# Nanobody replacements against a hemerythrin-like domain

The target is a hemerythrin-like metal-binding domain-containing protein from Gammaproteobacteria.

Target sequence: MPLMDWSDAYQLGLPLMDDTHQEFVALVNKTHDANNADFKVLFTELLTHTQAHFDKENQLMVATKFPALGEHQAEHQRVINELKQFKQRVDKGMISFGRAYIKDRLPEWFALHTKTMDSALAVHLQRVNYSA

Starting nanobody, numbered sequentially along the chain: QVQLQESGGGLVQTGGSLRLSCKASGRTSSIFLMAWSRQAPGKQREFVASIFKFSGITYYSGSVKGRFTVSRDNAKETVYLQMNDLKPEDSAVYYCAAEKPGSDDDSSSLYDYWGRGTQVTVSS

Folding the sequences together gives this model.
């Protein structure tokens, strides 16, 4: 049974966001299930994916003058900093710290962030007729 | 099963360009990331670049960033590696690889599928 179940409740109606979110869920599940050697590489893939995803959303928020830009960008930066700190521990062989983060912190964060902040952004992008 | 077939390798002079292709066939719907790795004689296989199938997010090794570009054509089930400003140290067999979601077991390899490789030789 995977750590995270993708469901239609996570769909926001924008392929740009939905495709990336589905990949995030798949990557978190693969990282959770990985042996220690693969875990290090997959954690780096997860950080890279998340950074690129947040960078794209930040660009969209700026380009469309999203009213909650500041709050959303700050949450993105908080999560990226968190991931980077755990990556440093994982790179030093402290795998259990990374496993706990993947298991205990990321799924709850993703569910809440997607339902709240990303949902607001998706509604805004649809209202300004953005379709990229 | 997924089969990966590389093409486009060859001999090129320093500073030149080559474009590699990797065509995937079979049960390709299970693939979420495709990657390029390379192996020079006497060296370990090393990561070059990757691209996520659906989002198109890319990642590059430091040694090729700015010179190589990975791209995809999902309709053709093909990933490309455009290699510019080639250097002698880029000479290697280039392998296409693919990841599927989930993990089967204690595999020593992160990638679930590998191509047979294509030779790139950069002359001085």
């Amino acid at each position: 049974m995977p750590l995270m179940d993708w469901s239609d409740a996570y769909q926001l109606g924008l392929p740009l966001m939905d495709d990336t979110h589905q990949e995030f869920v798949a990557l978190v599940n693969k990282t959770h299930d990985a042996n220690n050697a693969d875990f290090k590489v997959l954690f780096t893939e997860l950080l890279t994916h998340t950074q690129a995803h947040f960078d794209k959303e930040n660009q969209l928020m700026v380009a469309t003058k999203f009213p909650a830009l500041g709050e959303h960008q700050a949450e993105h930066q908080r999560v990226i900093n968190e991931l980077k700190q755990f990556k440093q521990r994982v790179d030093k062989g402290m795998i259990s710290f990374g496993r706990a983060y993947i298991k205990d912190r990321l799924p709850e964060w993703f569910a809440l962030h997607t339902k709240t902040m990303d949902s607001a952004l998706a509604v805004h992008l649809q209202r300004v007729n953005y379709s990229a | 099963q997924v089969q990966l077939q590389e093409s486009g390798g060859g001999l090129v002079q320093t500073g030149g360009s080559l474009r590699l292709s990797c065509k995937a066939s079979g049960r390709t719907s299970s693939i979420f990331l495709m990657a390029w790795s390379r192996q020079a004689p006497g060296k370990q296989r090393e990561f070059v670049a990757s691209i996520f199938k659906f989002s198109g997010i890319t990642y590059y090794s430091g040694s090729v960033k700015g010179r190589f570009t990975v791209s995809r054509d999902n309709a053709k089930e093909t990933v490309y590696l455009q290699m510019n400003d080639l250097k002698p140290e880029d000479s290697a067999v280039y392998y296409c690889a693919a990841e599927k979601p989930g993990s089967d077991d204690d595999s020593s390899s992160l990638y679930d599928y590998w191509g047979r490789g294509t030779q790139v030789t950069v002359s001085s």

All structures and binding outcomes here are predictions drawn from computed models, not measurements.

## L110F

The L110F mutant is predicted to bind less avidly than the starting design. It trades a branched aliphatic side chain in CDR3 for an aromatic ring. Neither version can be placed on the target with confidence, so there are no reliable contacts to explain the drop. Leu110 stays.

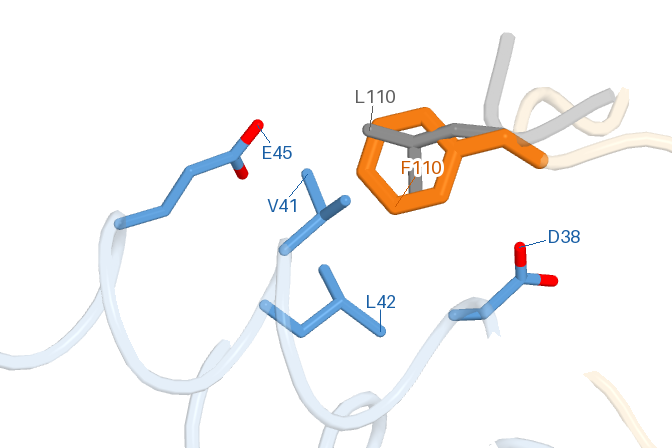
L110F with target Asp38, Val41, Leu42 and Glu45, showing the old side chain in gray, the new one in orange and target residues in blue. Each close-up shows one of several predicted models, with close polar atoms joined by dashes; only those that persist from model to model count as bonds in the text.

## S55L and Y59T

Together, S55L and Y59T are expected to weaken binding relative to the starting design. Both lie in CDR2: one swaps a small hydroxyl side chain for a greasy one, and the other removes a ring. The binding geometry remains uncertain and neither replacement can be singled out. Both are dropped.

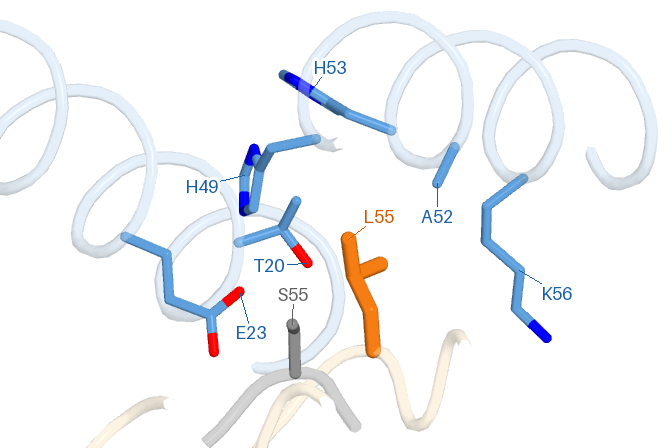
S55L with target Thr20, Glu23, His49, Ala52, His53 and Lys56.

## F32V and S55N

The pair F32V and S55N is flagged for a possible loss of predicted affinity. The binder gives up a ring in CDR1 and gains an amide in CDR2. With no dependable pose before or after, the cause is unknown, and the starting design remains the best design so far.

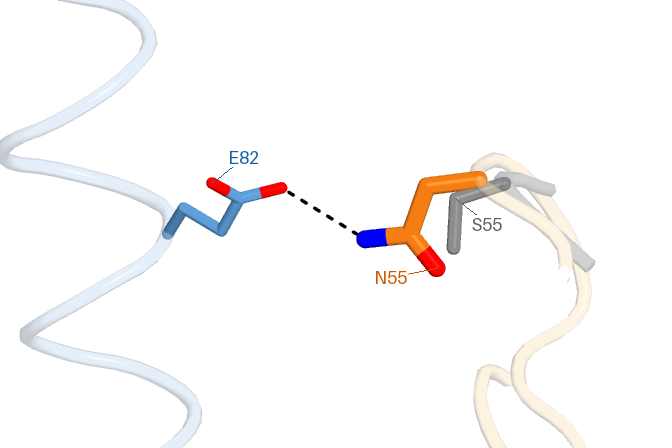
S55N with target Glu82, the old binder laid onto the new pose.

## L33N and I57N

The mutant carrying L33N and I57N is predicted to bind less tightly than the starting design. A hydrophobic side chain becomes a polar amide in both CDR1 and CDR2. Losing nonpolar surface could matter, but the model again offers no trustworthy placement to check that against. Neither replacement is kept.

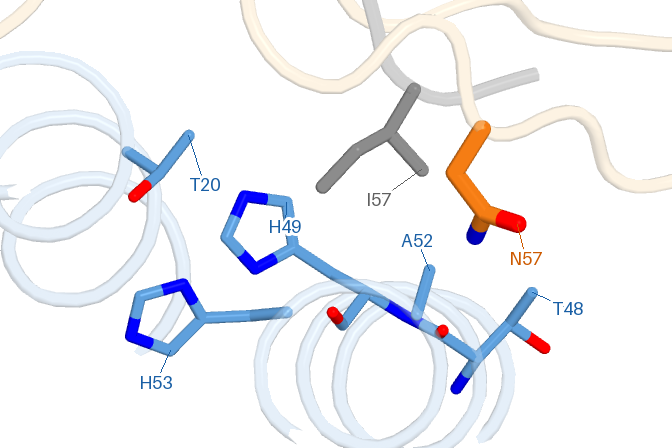
I57N with target Thr20, Thr48, His49, Ala52 and His53.

## P101R

P101R is expected to make the binder hold the target better. Where the proline version had no reliable pose, Arg101 in CDR3 now rests against Ala26 on a target helix. Arginine has a long nonpolar stem that can cover a small side chain, and removing proline also frees the loop backbone. Either might help. This mutant becomes the best design so far.

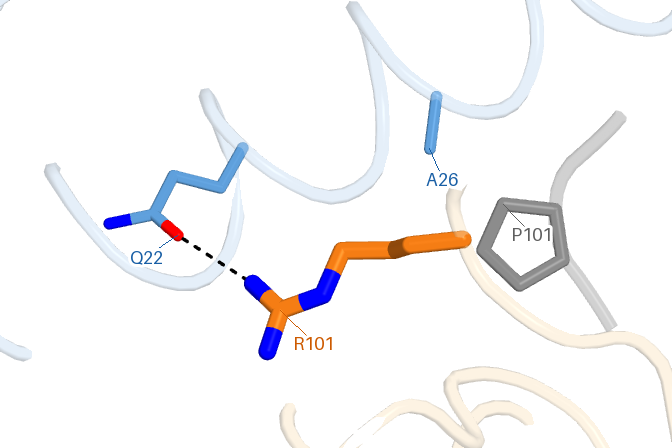
P101R with target Gln22 and Ala26.

## S103T

S103T is flagged as likely to leave predicted affinity about where it is. Ser103 in CDR3 only grazes target Asp33, whereas threonine, with its extra methyl, leans on target Asn29. Meanwhile, binder Lys100 loses a backbone hydrogen bond to target Lys30. The gain and loss may cancel, and Ser103 is retained.

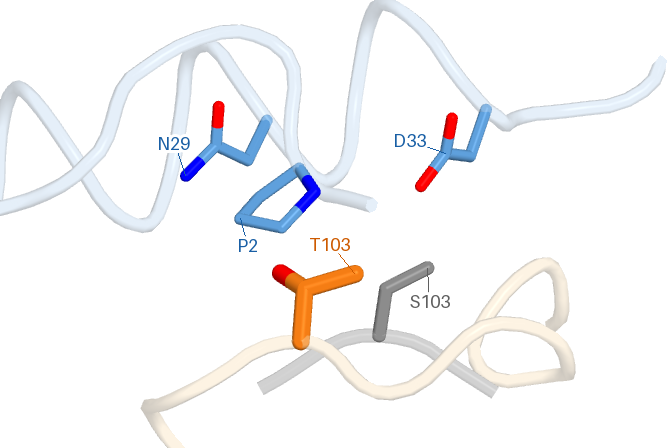
S103T with target Pro2, Asn29 and Asp33.

## E99R

The E99R mutant is predicted to bind far more avidly than the best design so far. Glu99 in CDR3 lies against target Lys30 but puts a negative charge close to target Glu45. Arg99 keeps the Lys30 contact and forms a salt bridge with Glu45.

The neighborhood adjusts too. Binder Ser109 gains a backbone hydrogen bond to Lys30, while the binder loses Phe32's packing, Lys100's backbone hydrogen bond and Asp112's salt bridge to that same lysine. Turning repulsion into attraction at Glu45 appears to outweigh those losses. E99R is carried forward.

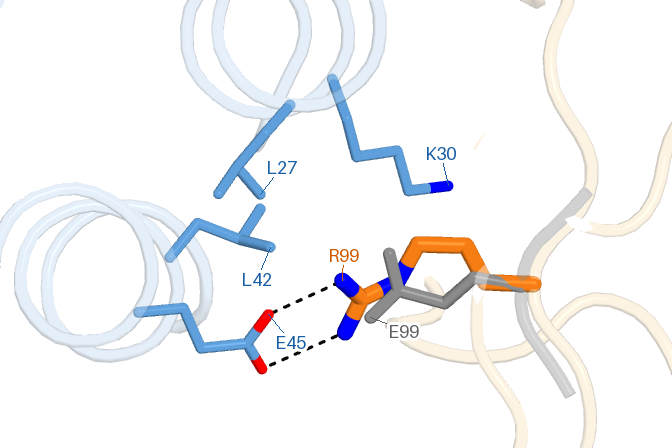
E99R with target Leu27, Lys30, Leu42 and Glu45.

## Y59D and S109G

Y59D and S109G together improve predicted binding. Tyr59 in CDR2 lies against target Glu45 and Thr48, while the shorter aspartate only brushes Thr48. In CDR3, Gly109 preserves the hydrogen bond to target Lys30, which runs through the backbone and needs no serine side chain. Binder Ser55 also settles against target Thr20.

The loops may be seating more comfortably, but the contacts do not clearly explain the gain or say which replacement supplies it. Both join the best design so far.

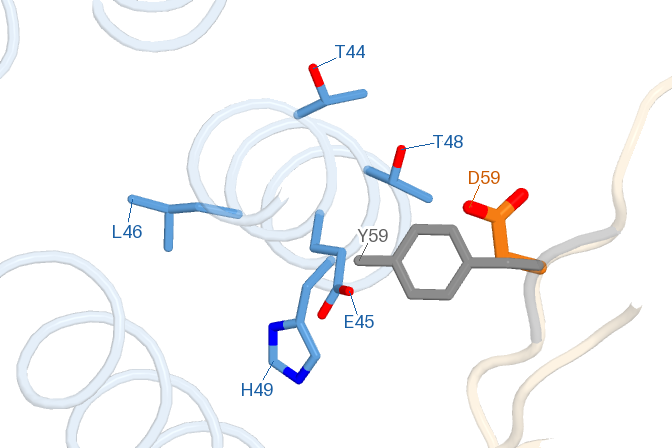
Y59D with target Thr44, Glu45, Leu46, Thr48 and His49.

## L33A

For L33A, the prediction is essentially no change in affinity. Leu33 in CDR1 makes only glancing contact with target Glu45, and alanine makes no lasting contact at all. The leucine seems to contribute little to the interface, but trimming it brings no advantage, so it stays.

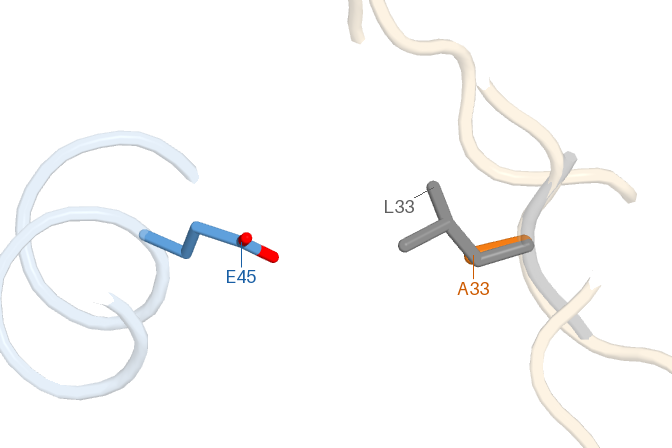
L33A with target Glu45.

## I57D

The I57D mutant is expected to bind less avidly than the best design so far. Ile57 in CDR2 sits against target His49 and Ala52. Aspartate gives up that packing for a salt bridge with target Lys56. Binder Arg101 gains a hydrogen bond to target Gln22, and Ser55 leaves target Thr20.

An exposed salt bridge competes with water and may not repay the loss of a snug nonpolar contact. The earlier setback involving I57N fits this reading, although it came with a second replacement. Ile57 is kept.

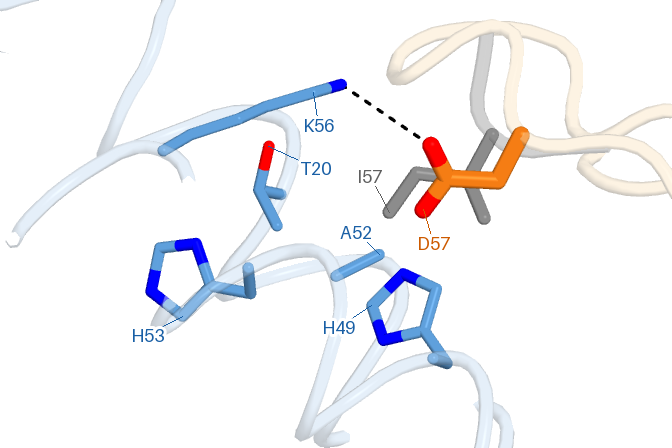
I57D with target Thr20, His49, Ala52, His53 and Lys56.

## F32V

On its own, F32V makes predicted binding much worse. Phe32 in CDR1 covers target Ala26 and Leu27, a nonpolar patch on a helix. In the mutant the nanobody adopts a different pose, with Val32 against target Thr44 and Glu45. Valine may be too short to reach the original patch, and its new contacts reflect the repositioning of the whole binder. The replacement is discarded.

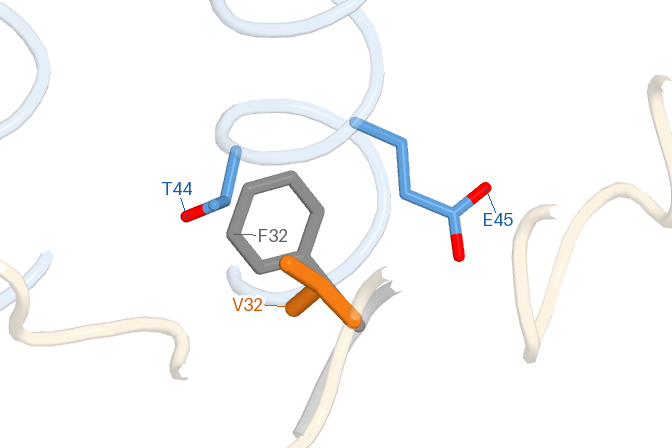
F32V with target Thr44 and Glu45, the old binder laid onto the new pose.

## F52Y and S108Q

F52Y with S108Q is flagged as about neutral for predicted affinity. Phe52 in CDR2 contacts target Glu23, Leu27 and His49. Tyrosine holds on to Glu23 and His49 but not Leu27. Position 108 in CDR3 has no persistent target contact as either serine or glutamine. Keeping an aromatic ring at 52 seems to preserve what matters, and neither replacement is adopted.

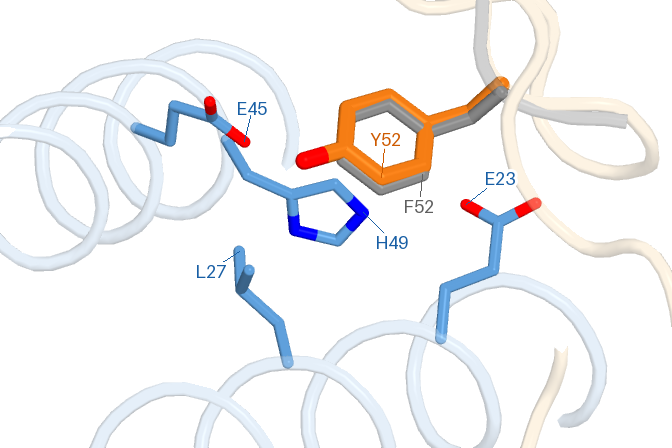
F52Y with target Glu23, Leu27, Glu45 and His49.

## R99S and S108G

The mutant with R99S and S108G is predicted to bind far less avidly than the best design so far. Ser99 loses the salt bridge to target Glu45 and scarcely reaches Lys30, while Gly108 only skims target Asp33, Ala34, Asn35 and Asp38. Binder Ser50 and Arg101 gain hydrogen bonds to Glu45 and Gln22 respectively, but binder Asp59 now sits near the like charge of Glu45.

Given the E99R result, losing the arginine is the likelier cause, though this pair does not isolate it. Both replacements are set aside.

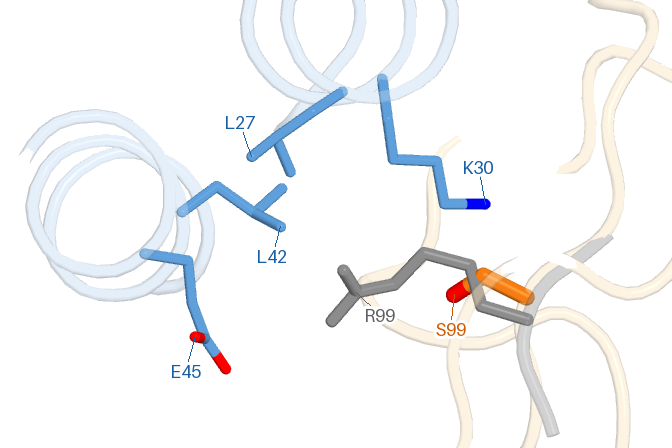
R99S with target Leu27, Lys30, Leu42 and Glu45.

## F32L and F54L

F32L and F54L together are expected to strengthen binding. At position 32 in CDR1, the contact shifts from target Ala26 and Leu27 to Glu23 and Ala26. In CDR2, Leu54 keeps the phenylalanine's contacts with target Asp19 and Glu23, including the backbone hydrogen bond to Glu23, and adds Gln22. Binder Phe52 loses touch with Leu27.

Flexible leucines may follow this helix surface better than flat rings, and leucine at 32 reaches farther than the valine tried earlier. The credit belongs to the pair, and both enter the best design so far.

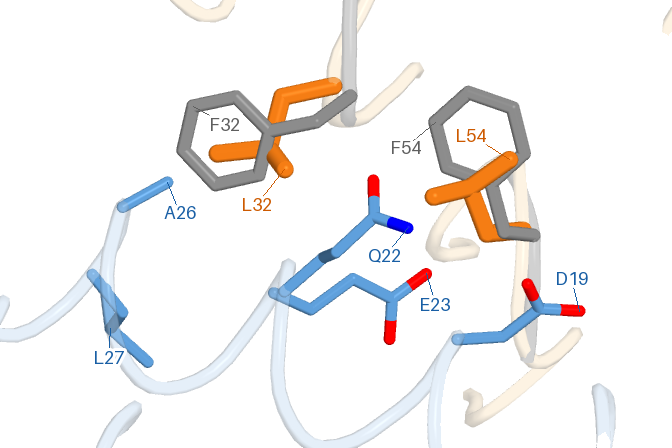
F54L and F32L with target Asp19, Gln22, Glu23, Ala26 and Leu27.

## R99W

R99W is flagged for a large loss of predicted affinity. Tryptophan spreads over target Leu27, Lys30, Leu42 and Glu45, but cannot form arginine's salt bridge. Binder Phe52 regains Leu27 and Asp112 pairs with Lys30. Against that, Gly109 loses its backbone hydrogen bond to Lys30, and Asp59 lies close to Glu45's negative charge.

Broader packing does not make up the difference. Glutamate, serine and tryptophan at 99 all lack a positive charge to offer Glu45, which suggests that charge is the key. Arg99 stays.

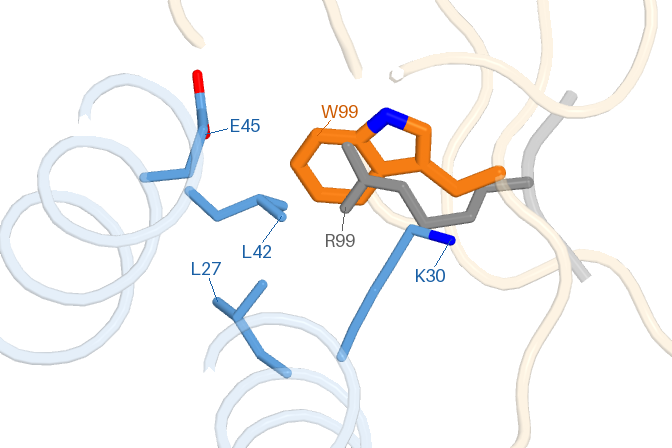
R99W with target Leu27, Lys30, Leu42 and Glu45.

## S103E and S107R

The mutant with S103E and S107R is expected to bind about as well as the best design so far. Both positions lie in CDR3. Glutamate at 103 gives up serine's faint contact with target Asp33, and arginine at 107 trades a light touch on target Lys30 for one on Asp33. Neither charge finds a salt bridge, probably because both sit at the interface's rim. The serines remain.

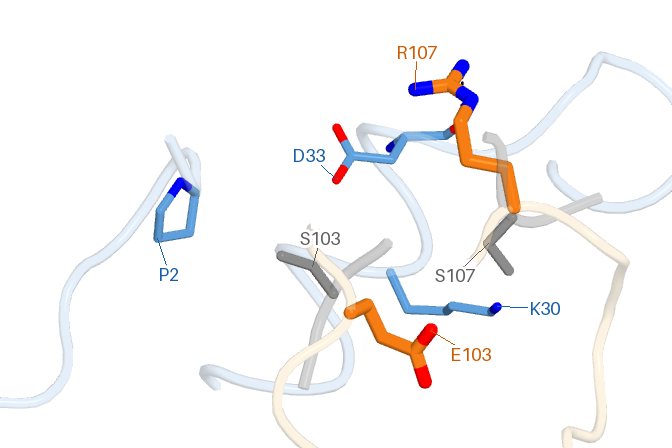
S107R and S103E with target Pro2, Lys30 and Asp33.

## L110Y

L110Y makes the binder worse in the prediction. Leu110 in CDR3 nestles against target Asp38, Val41 and Leu42, a partly hydrophobic stretch of helix. With tyrosine the pose changes, and the new side chain only grazes target Thr48. Phenylalanine also fared worse here, albeit without a reliable pose, so the site may accommodate a branched aliphatic group better than a ring. Leu110 is retained.

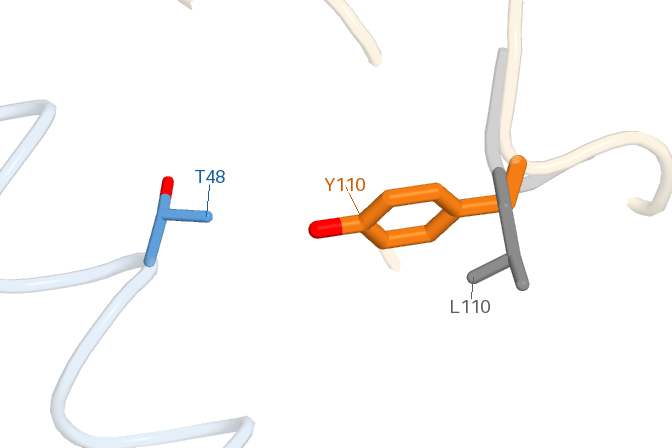
L110Y with target Thr48, the old binder laid onto the new pose.

## F52V

F52V is flagged for a steep drop in predicted affinity. Phe52 in CDR2 lies against target Glu23 and His49, and with valine the model can no longer place the nanobody confidently. Since tyrosine was tolerated, a large ring spanning those residues may help anchor the pose in a way that valine cannot. Phe52 stays.

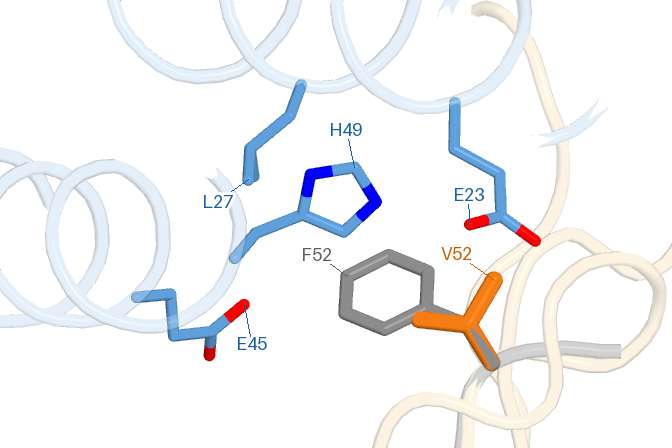
F52V with target Glu23, Leu27, Glu45 and His49, the mutant laid onto the earlier design's pose.

## The resulting design

The best design overall carries F32L, F54L, Y59D, E99R, P101R and S109G. It is predicted to bind far better than the starting nanobody, and its modeled interface is confident.

Final sequence: QVQLQESGGGLVQTGGSLRLSCKASGRTSSILLMAWSRQAPGKQREFVASIFKLSGITDYSGSVKGRFTVSRDNAKETVYLQMNDLKPEDSAVYYCAARKRGSDDDSSGLYDYWGRGTQVTVSS

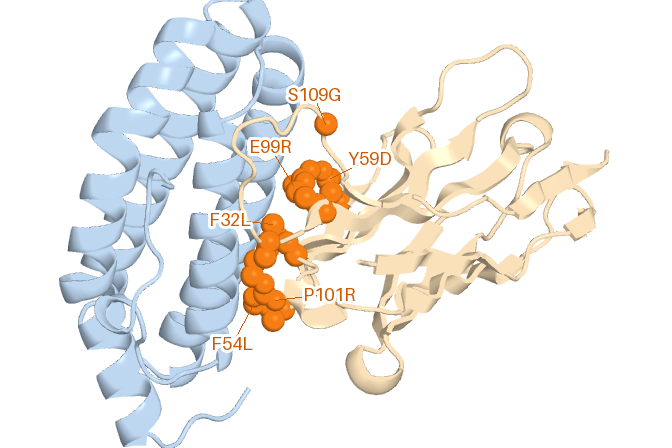
The whole final complex, with the target in pale blue, the binder in pale orange and side chains that differ from the start as orange spheres.

## What this target wants from a binder

The predictions favor a binder that lies across the target's helices and answers Glu45 with a positive charge. Arg99 does this while resting on target Lys30, which also hydrogen-bonds to the backbone of binder Gly109. Arginine is favored over proline at 101 too, and in the final model it hydrogen-bonds to target Gln22.

Around these polar contacts, the models favor well-fitted hydrophobic side chains: an aromatic ring at 52 against target Glu23 and His49, isoleucine at 57 against His49 and Ala52, and leucine at 110 against Asp38, Val41 and Leu42. Leucines at 32 and 54, supported as a pair, cover the helix face from Asp19 to Ala26. Target Glu23 also takes hydrogen bonds from the backbone of Leu54 and from Ser55, which rests on Thr20. Asp59 contacts target Thr48, though its own contribution is untested.

The predictions argue against an acidic or uncharged residue at 99, valine at 32 or 52, a ring at 110, and trading the packing at 57 for a salt bridge. The replacements tried at 103 and 107, along with L33A and S108Q, leave predicted binding about the same, suggesting that these positions carry little of the interface.